User: The target is the CRISPR-associated endoribonuclease Cas2 from Verrucomicrobiota.

Target sequence: MLVMLAYDTPEQKNQNFLRKEFERMGGVRVQYSIYLYSGEPHECERVIRYMQRVAKGIPGDIRLLPMEDSTWAAQIIITECAENTQRVAELKEFVKVW

Starting minibinder: SAVDAMKEKLRAFLEAMQGGKWLSYDELAEILSEVAEEVVEEDEEEDEAEDTAVGAFAFLIQYLYSSDDSDDDELISLIREALEKIEEAENQ

Folding the sequences together gives this model.
Amino acid sequence: MLVMLAYDTPEQKNQNFLRKEFERMGGVRVQYSIYLYSGEPHECERVIRYMQRVAKGIPGDIRLLPMEDSTWAAQIIITECAENTQRVAELKEFVKVW
Amino acid sequence: SAVDAMKEKLRAFLEAMQGGKWLSYDELAEILSEVAEEVVEEDEEEDEAEDTAVGAFAFLIQYLYSSDDSDDDELISLIREALEKIEEAENQ
């Protein structure tokens, strides 16, 4: 199971908070302001619960999208940055162990 | 209790800072984040004191992540304010 974080917040301190907290829990950057976490359903629920409670009241748009691995695999990539692709590939290898 | 553990962590930070700070603000934020995450995971019933404590931790973590010119006196004051808010919520 995957959780995608997407944010558009007005202040860099809020962006740093969201990024650092999501990365601390095991999220990786897909592209600017888009992060991905991979885990078992209960781990994804835990990530969602935590982020909801600690990001409460931060202005702007902050979204968490839970999805199946098959949904992510169906994405259409028009262009990509090799560095970002490698980070996501490493996350998928970690998921295989689950 | 989860709230008692959070208050104890804040008091430990105050004591360590009075004896000379040896951790970076990012390292302090990480410690607070790990405590808050455990509390949120273990909490099956929310109460006002616990919600206040998690909110106070989130605020301190935001401060620690964003502070480029850190003022230890300001951080000490913010930690004391967090403790006061948590204790007020417990007494309601």
């Amino acid at each position: 199971m995957l959780v995608m974080l997407a944010y558009d917040t007005p202040e860099q301190k809020n962006q740093n908070f969201l990024r650092k907290e999501f990365e601390r829990m095991g999220g990786v950057r897909v592209q600017y302001s888009i992060y991905l976490y991979s885990g078992e359903p209960h781990e994804c629920e835990r990530v969602i619960r935590y982020m909801q409670r600690v990001a409460k009241g931060i202005p702007g748009d902050i979204r968490l999208l839970p999805m199946e691995d098959s949904t992510w695999a169906a994405q259409i990539i028009i262009t990509e940055c090799a560095e970002n692709t490698q980070r996501v590939a490493e996350l998928k290898e970690f998921v295989k162990v689950w | 209790s989860a709230v008692d553990a959070m208050k104890e962590k804040l008091r430990a930070f105050l004591e360590a800072m009075q004896g000379g700070k040896w951790l970076s603000y990012d390292e302090l934020a990480e410690i607070l984040s790990e405590v808050a995450e455990e509390v949120v995971e273990e909490d099956e019933e929310e109460d006002e004191a616990e919600d206040t404590a998690v909110g106070a931790f989130a605020f301190l973590i935001q401060y620690l992540y964003s502070s480029d010119d850190s003022d230890d006196d300001e951080l000490i004051s913010l930690i004391r304010e967090a403790l006061e808010k948590i204790e007020e919520a417990e007494n309601q």

Expert: Every structure and binding effect described here is a computational prediction, not a measurement.

User: What does Glu37→Asn do in the binder's second helix?

Expert: Glu37 forms a salt bridge with target Arg24 and rests against Met25 and Tyr50. The substitution is predicted to be severely damaging, leaving no reliable binding arrangement. Shorter, neutral asparagine probably cannot replace the charge pairing.

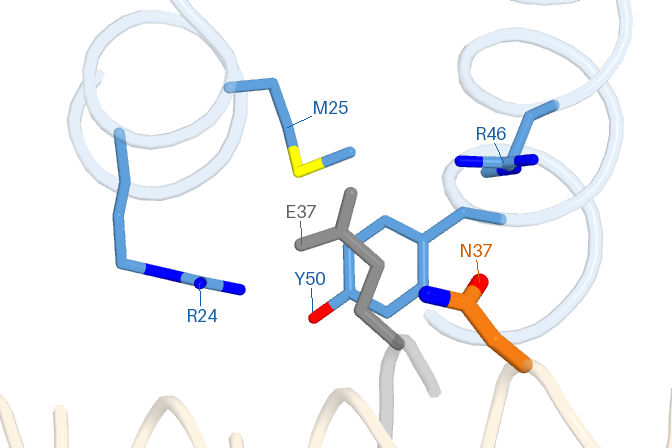
Glu37→Asn near target Arg24, Met25, Arg46 and Tyr50, with the old side chain gray, the new one orange and target residues blue. Only one of the repeated predictions is pictured each time, with dashes for its possible hydrogen bonds; only those that persist from model to model count as bonds in the text.

User: And Ile61→Tyr, in the third helix?

Expert: Ile61 lies against target Phe17. Tyrosine is predicted to be very damaging. The complex becomes uncertain, perhaps because a large ring with a polar tip fits this hydrophobic contact poorly.

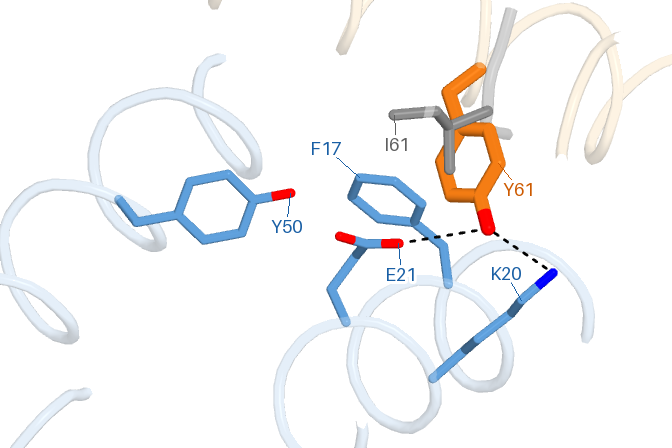
Ile61→Tyr near target Phe17, Lys20, Glu21 and Tyr50.

User: What about Glu30→Tyr with Val40→Gln?

Expert: In the second helix, Glu30 grazes target Arg24, while Val40 nestles against Arg49, Tyr50 and Arg53 and makes a backbone hydrogen bond with Arg49. The pair is predicted to be highly damaging, with no dependable placement. Losing valine's compact nonpolar surface may matter, but either substitution could be responsible.

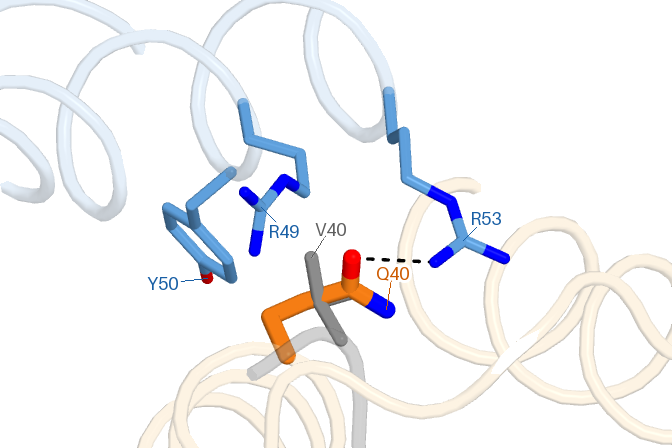
Val40→Gln near target Arg49, Tyr50 and Arg53.

User: Ala36→Val with Glu46→Met?

Expert: Ala36, in the second helix, skims target Tyr50, and Glu46, in the following loop, forms a salt bridge with target Arg53. These are predicted to be tolerated, without improving on the reference. Valine meets Tyr50 more fully, methionine touches Arg53 without the bridge, and small gains elsewhere may help offset that loss.

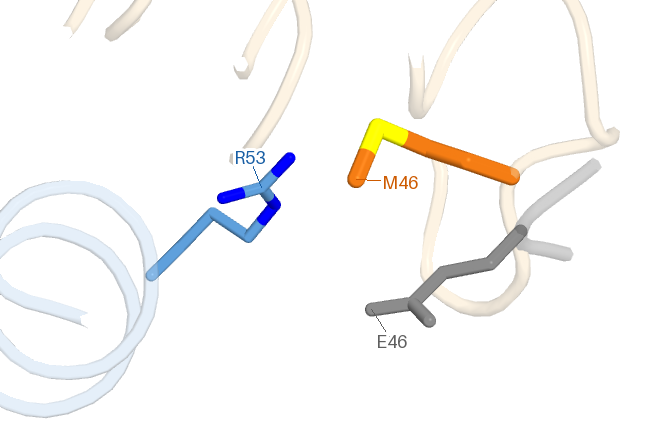
Glu46→Met beside target Arg53.

User: How does Glu41→Asp fare?

Expert: Glu41, late in the second helix, leans on target Arg46. Shortening it is predicted to be advantageous, and this mutant becomes the reference. Aspartate keeps that contact and adds salt bridges to Arg46 and Arg49, suggesting a better-placed charge.

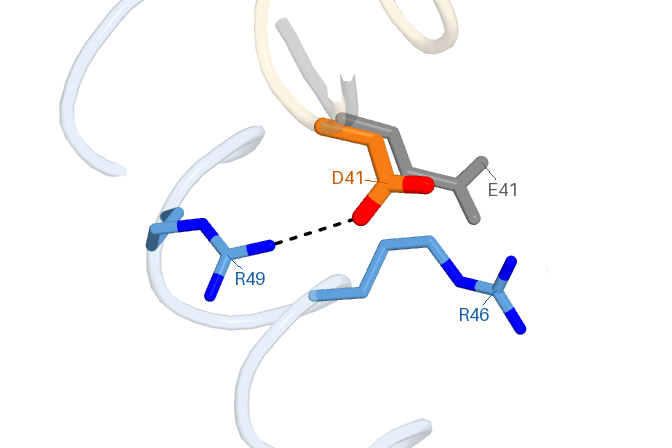
Glu41→Asp beside target Arg46 and Arg49.

User: Glu50→Asp with Ala58→Leu?

Expert: In the third helix, Glu50 brushes target Arg53 and Ala58 touches target Val54. The combination is predicted to be severely damaging. Both contacts persist, but binder Glu46 loses its bridge to Arg53 while binder Glu37 gains one to target Arg46. That exchange hardly explains so large a drop.

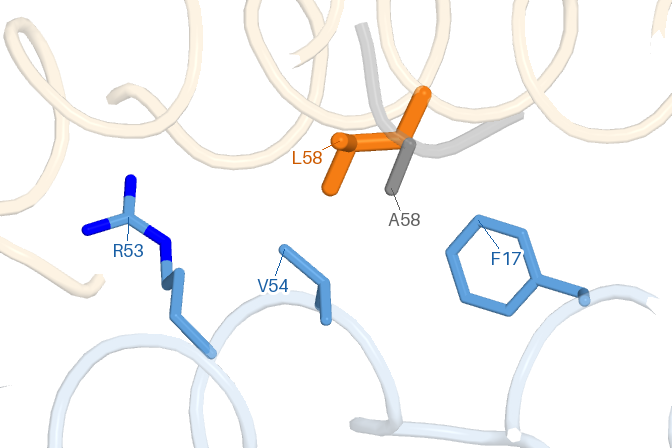
Ala58→Leu near target Phe17, Arg53 and Val54.

User: What if Ala58→Leu comes with Asp51→Ser instead?

Expert: Ala58 contacts target Val54, and Asp51, in the same helix, pairs with target Arg53 and Lys56. This mutant is predicted to be tolerated, and the reference stays. Serine trades the salt bridges for a backbone hydrogen bond with Arg53, and leucine meets Val54. Leucine can apparently fit, casting suspicion on Glu50→Asp or the previous combination.

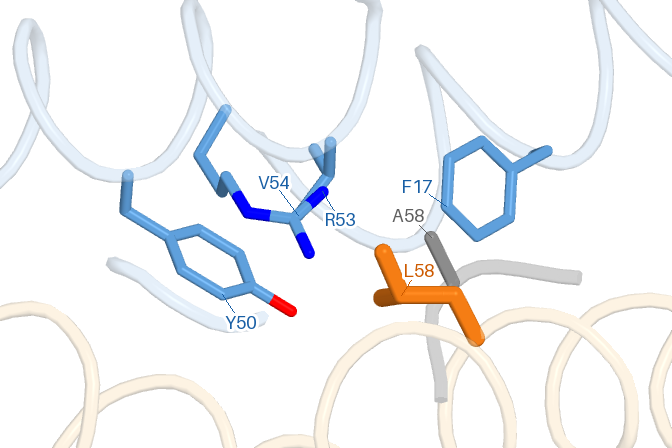
Ala58→Leu near target Phe17, Tyr50, Arg53 and Val54.

User: Tyr65→Lys?

Expert: Tyr65, in the third helix, lies across target Phe17, Lys20 and Glu21, hydrogen-bonding to Glu21. Lysine is predicted to be very damaging. No convincing complex emerges, plausibly because a flexible chain cannot replace the ring's broad surface.

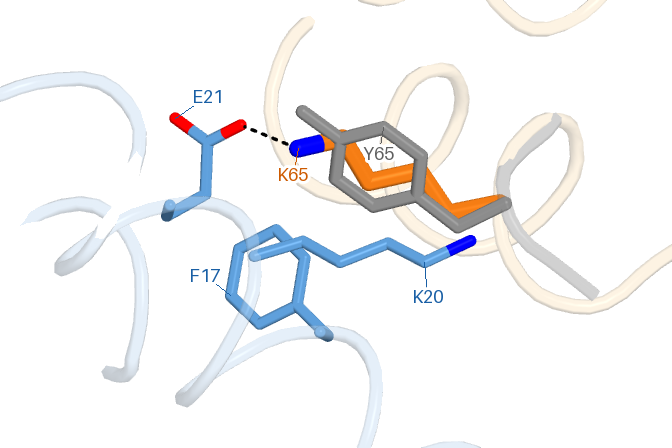
Tyr65→Lys near target Phe17, Lys20 and Glu21.

User: And next door, Ser66→Asn?

Expert: Ser66 only just reaches target Lys13. Asparagine is predicted to be advantageous and joins Asp41 in the reference. It rests on Lys13 and hydrogen-bonds to that residue's backbone and to Asn16. The longer amide seems to reach partners that serine cannot.

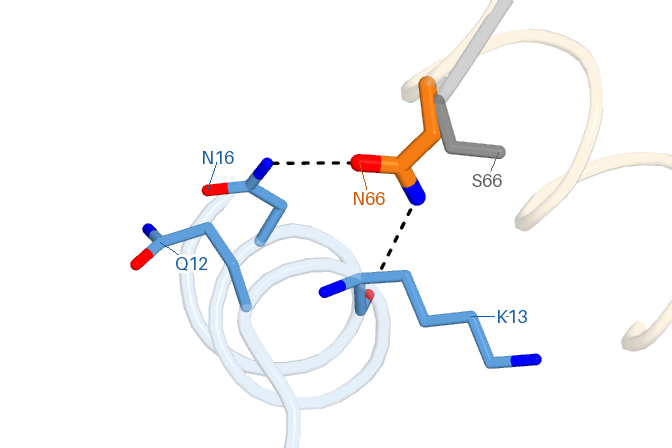
Ser66→Asn near target Gln12, Lys13 and Asn16.

User: Glu30→Trp with Gln62→Glu?

Expert: Glu30 grazes target Arg24, while Gln62, in the third helix, contacts target Lys13 and Phe17 and hydrogen-bonds to Asn14. Together they are predicted to be highly damaging, and the binder's position becomes doubtful. Tryptophan's bulk or the loss of glutamine's hydrogen-bond donor could be to blame.

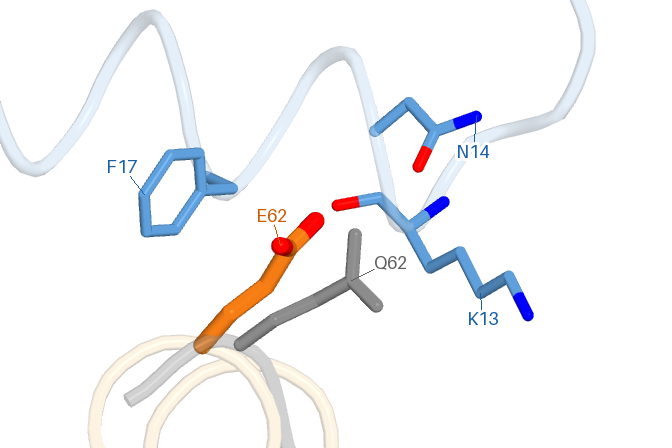
Gln62→Glu near target Lys13, Asn14 and Phe17, with the mutant overlaid on the earlier design's pose.

User: Ile61→His?

Expert: This replaces the isoleucine against target Phe17 and is predicted to be severely damaging. As with tyrosine, no trustworthy arrangement results, suggesting that rings with polar groups suit this spot poorly.

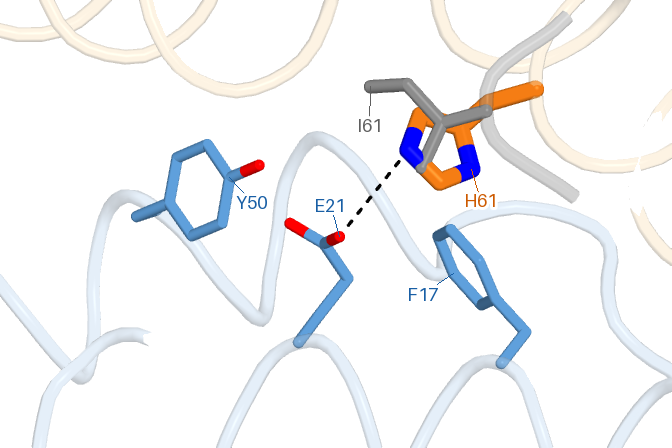
Ile61→His near target Phe17, Glu21 and Tyr50.

User: Tyr65→Arg?

Expert: Tyrosine covers target Phe17, Lys20 and Glu21, and the prediction for arginine is strongly damaging. It keeps contact with Lys20 and forms a salt bridge with Glu21, but leaves Phe17 and brings positive charge near Arg24. Lost packing and repulsion probably outweigh the bridge.

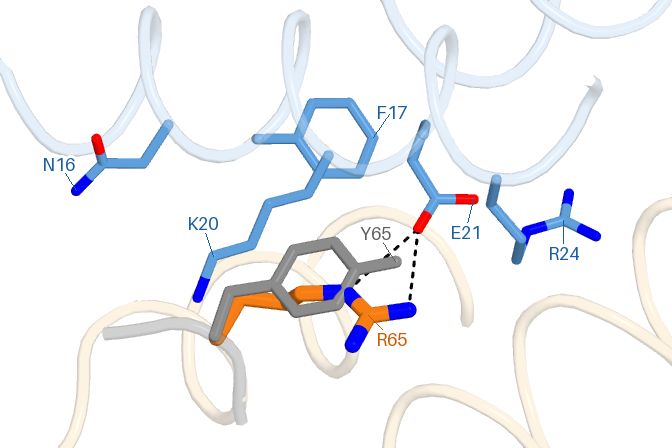
Tyr65→Arg near target Asn16, Phe17, Lys20, Glu21 and Arg24.

User: Asp51→Glu with Tyr65→Lys?

Expert: Asp51 now pairs with target Lys56, and Tyr65 spans target Phe17, Lys20 and Glu21. The mutant is predicted to be damaging. Glutamate preserves the Lys56 bridge. Lysine, like arginine, pairs with Glu21 but abandons Phe17 and approaches Arg24, the likelier source of harm.

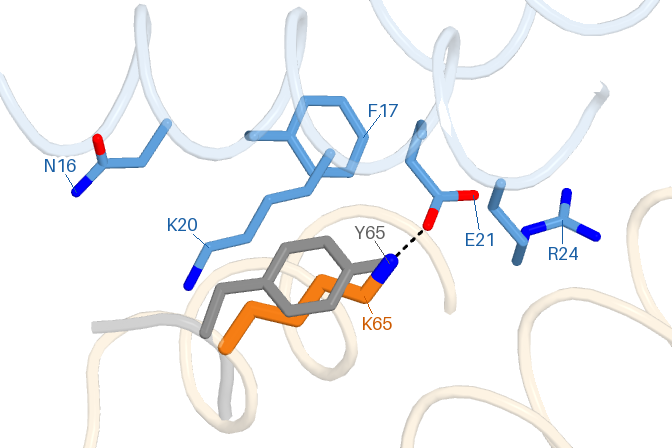
Tyr65→Lys near target Asn16, Phe17, Lys20, Glu21 and Arg24.

User: Ala36→Val by itself?

Expert: Alanine makes glancing contact with target Tyr50. Valine is predicted to be tolerated and is not carried forward. It sits more fully against Tyr50, but binder Glu37 loses touch with target Met25 and its bridge to Arg46, perhaps cancelling the gain.

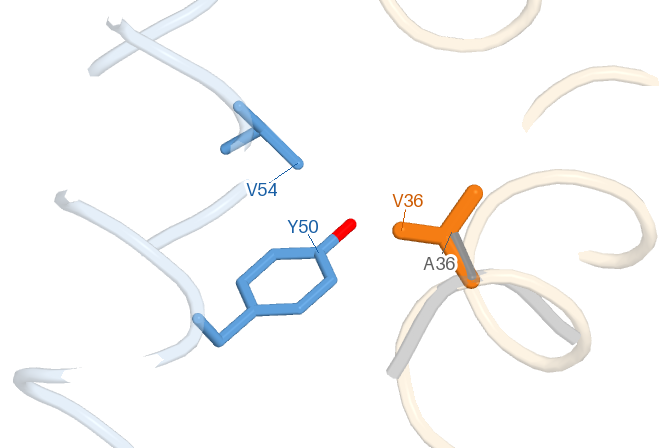
Ala36→Val near target Tyr50 and Val54.

User: And Tyr65→Lys alone, on the current reference?

Expert: Removing the ring from target Phe17, Lys20 and Glu21 is again predicted to be very damaging, with no reliable complex. The contacts do not explain why the harm is milder alongside Asp51→Glu.

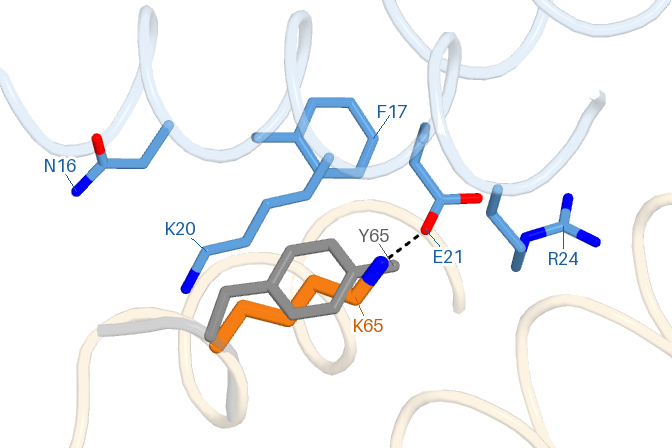
Tyr65→Lys near target Asn16, Phe17, Lys20, Glu21 and Arg24.

User: Val54→Pro in the binder?

Expert: This third-helix valine presses against target Arg53. Proline is predicted to be severely damaging, leaving the placement unresolved. It lacks a backbone amide hydrogen and may distort the helix.

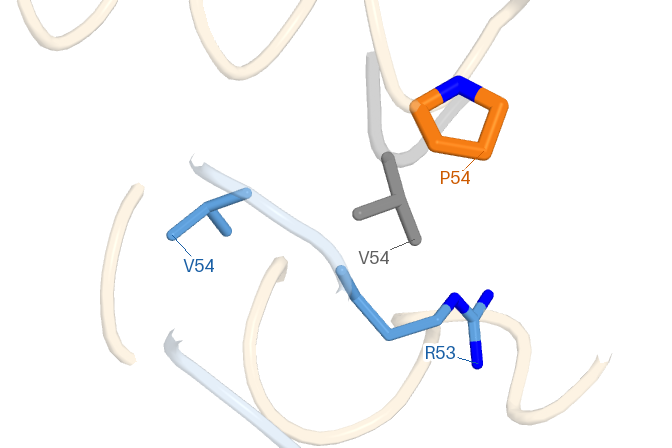
Binder Val54→Pro near target Arg53 and Val54, with the mutant overlaid on the earlier design's pose.

User: Gly55→Glu with Ala58→Ile?

Expert: In the third helix, Gly55 has no lasting target contact and Ala58 touches target Val54. The pair is predicted to be advantageous, and both enter the reference. Glutamate forms a salt bridge with target Arg53, binder Asp51 regains its own, and isoleucine sits against Val54, while binder Glu46 lets go of Arg53. Charge pairing, fuller packing and a steadier helix without glycine may all contribute, and neither substitution can be credited alone.

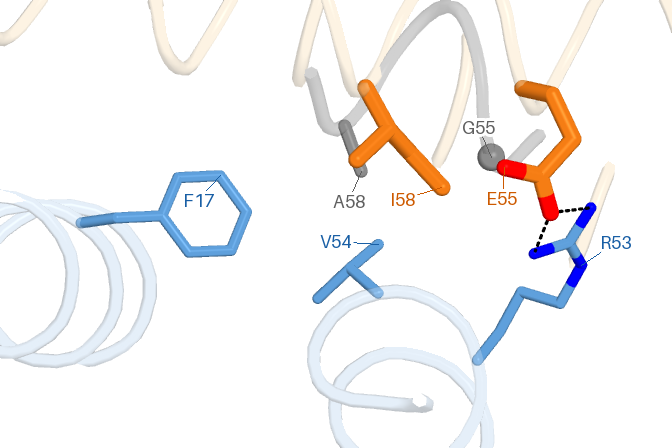
Gly55→Glu and Ala58→Ile near target Phe17, Arg53 and Val54.

User: Glu30→Ser?

Expert: Glu30 now rests on target Arg24. Serine is predicted to be tolerated, so the reference is unchanged. It scarcely reaches Arg24, which suggests that contact matters little.

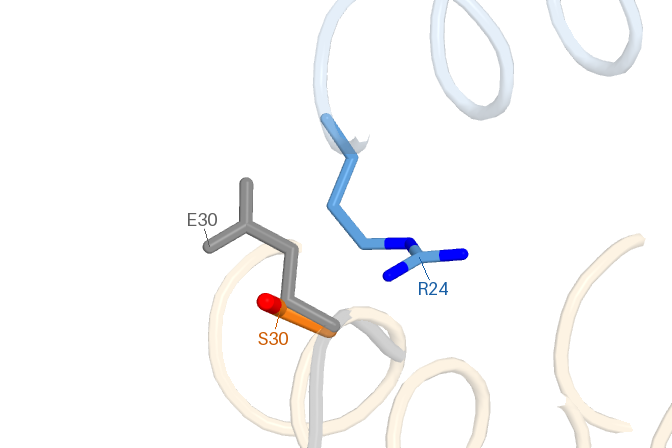
Glu30→Ser beside target Arg24.

User: Glu46→Asp?

Expert: This binder loop residue no longer has a steady partner on the target. The substitution is predicted to be tolerated and is not kept. Aspartate makes no lasting contact either, which likely explains the lack of change.

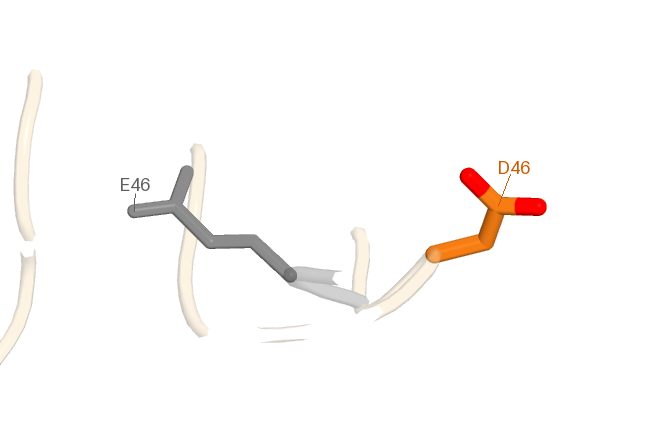
Glu46→Asp, with the old binder overlaid on the new pose and no target residue close enough to draw.

User: Which design is best overall?

Expert: It carries Glu41→Asp, Gly55→Glu, Ala58→Ile and Ser66→Asn. It is predicted to bind far better than the start, with a confidently modelled interface.

Final sequence: SAVDAMKEKLRAFLEAMQGGKWLSYDELAEILSEVAEEVVDEDEEEDEAEDTAVEAFIFLIQYLYNSDDSDDDELISLIREALEKIEEAENQ

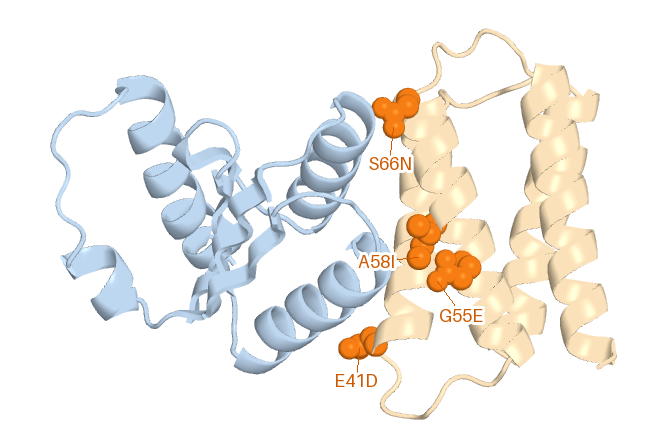
The final complex, with the target pale blue, the binder pale orange and side chains that differ from the start as orange spheres.

User: What does this target want from a binder?

Expert: The predictions favor acidic side chains facing the target's arginines: Glu37 at Arg24 and Arg46, the shorter Asp41 at Arg46 and Arg49, and Glu55 at Arg53, though its benefit appears only together with Ile58.

They also favor nonpolar packing, with binder Ile61 and Tyr65 on target Phe17, Ile58 on target Val54, and binder Val40 and Val54 around target Arg53. Tyr65 adds a hydrogen bond to target Glu21, and the binder's amides Gln62 and Asn66 suit the polar edge at target Lys13, Asn14 and Asn16.

In the binder, they argue against asparagine at 37, polar rings at 61, positive charge in place of Tyr65, and proline at 54. Large aromatics at 30, glutamine at 40, aspartate at 50 and glutamate at 62 are suspect, but appear only in pairs. There is modelled leeway for serine at 30, valine at 36, and methionine or aspartate at 46.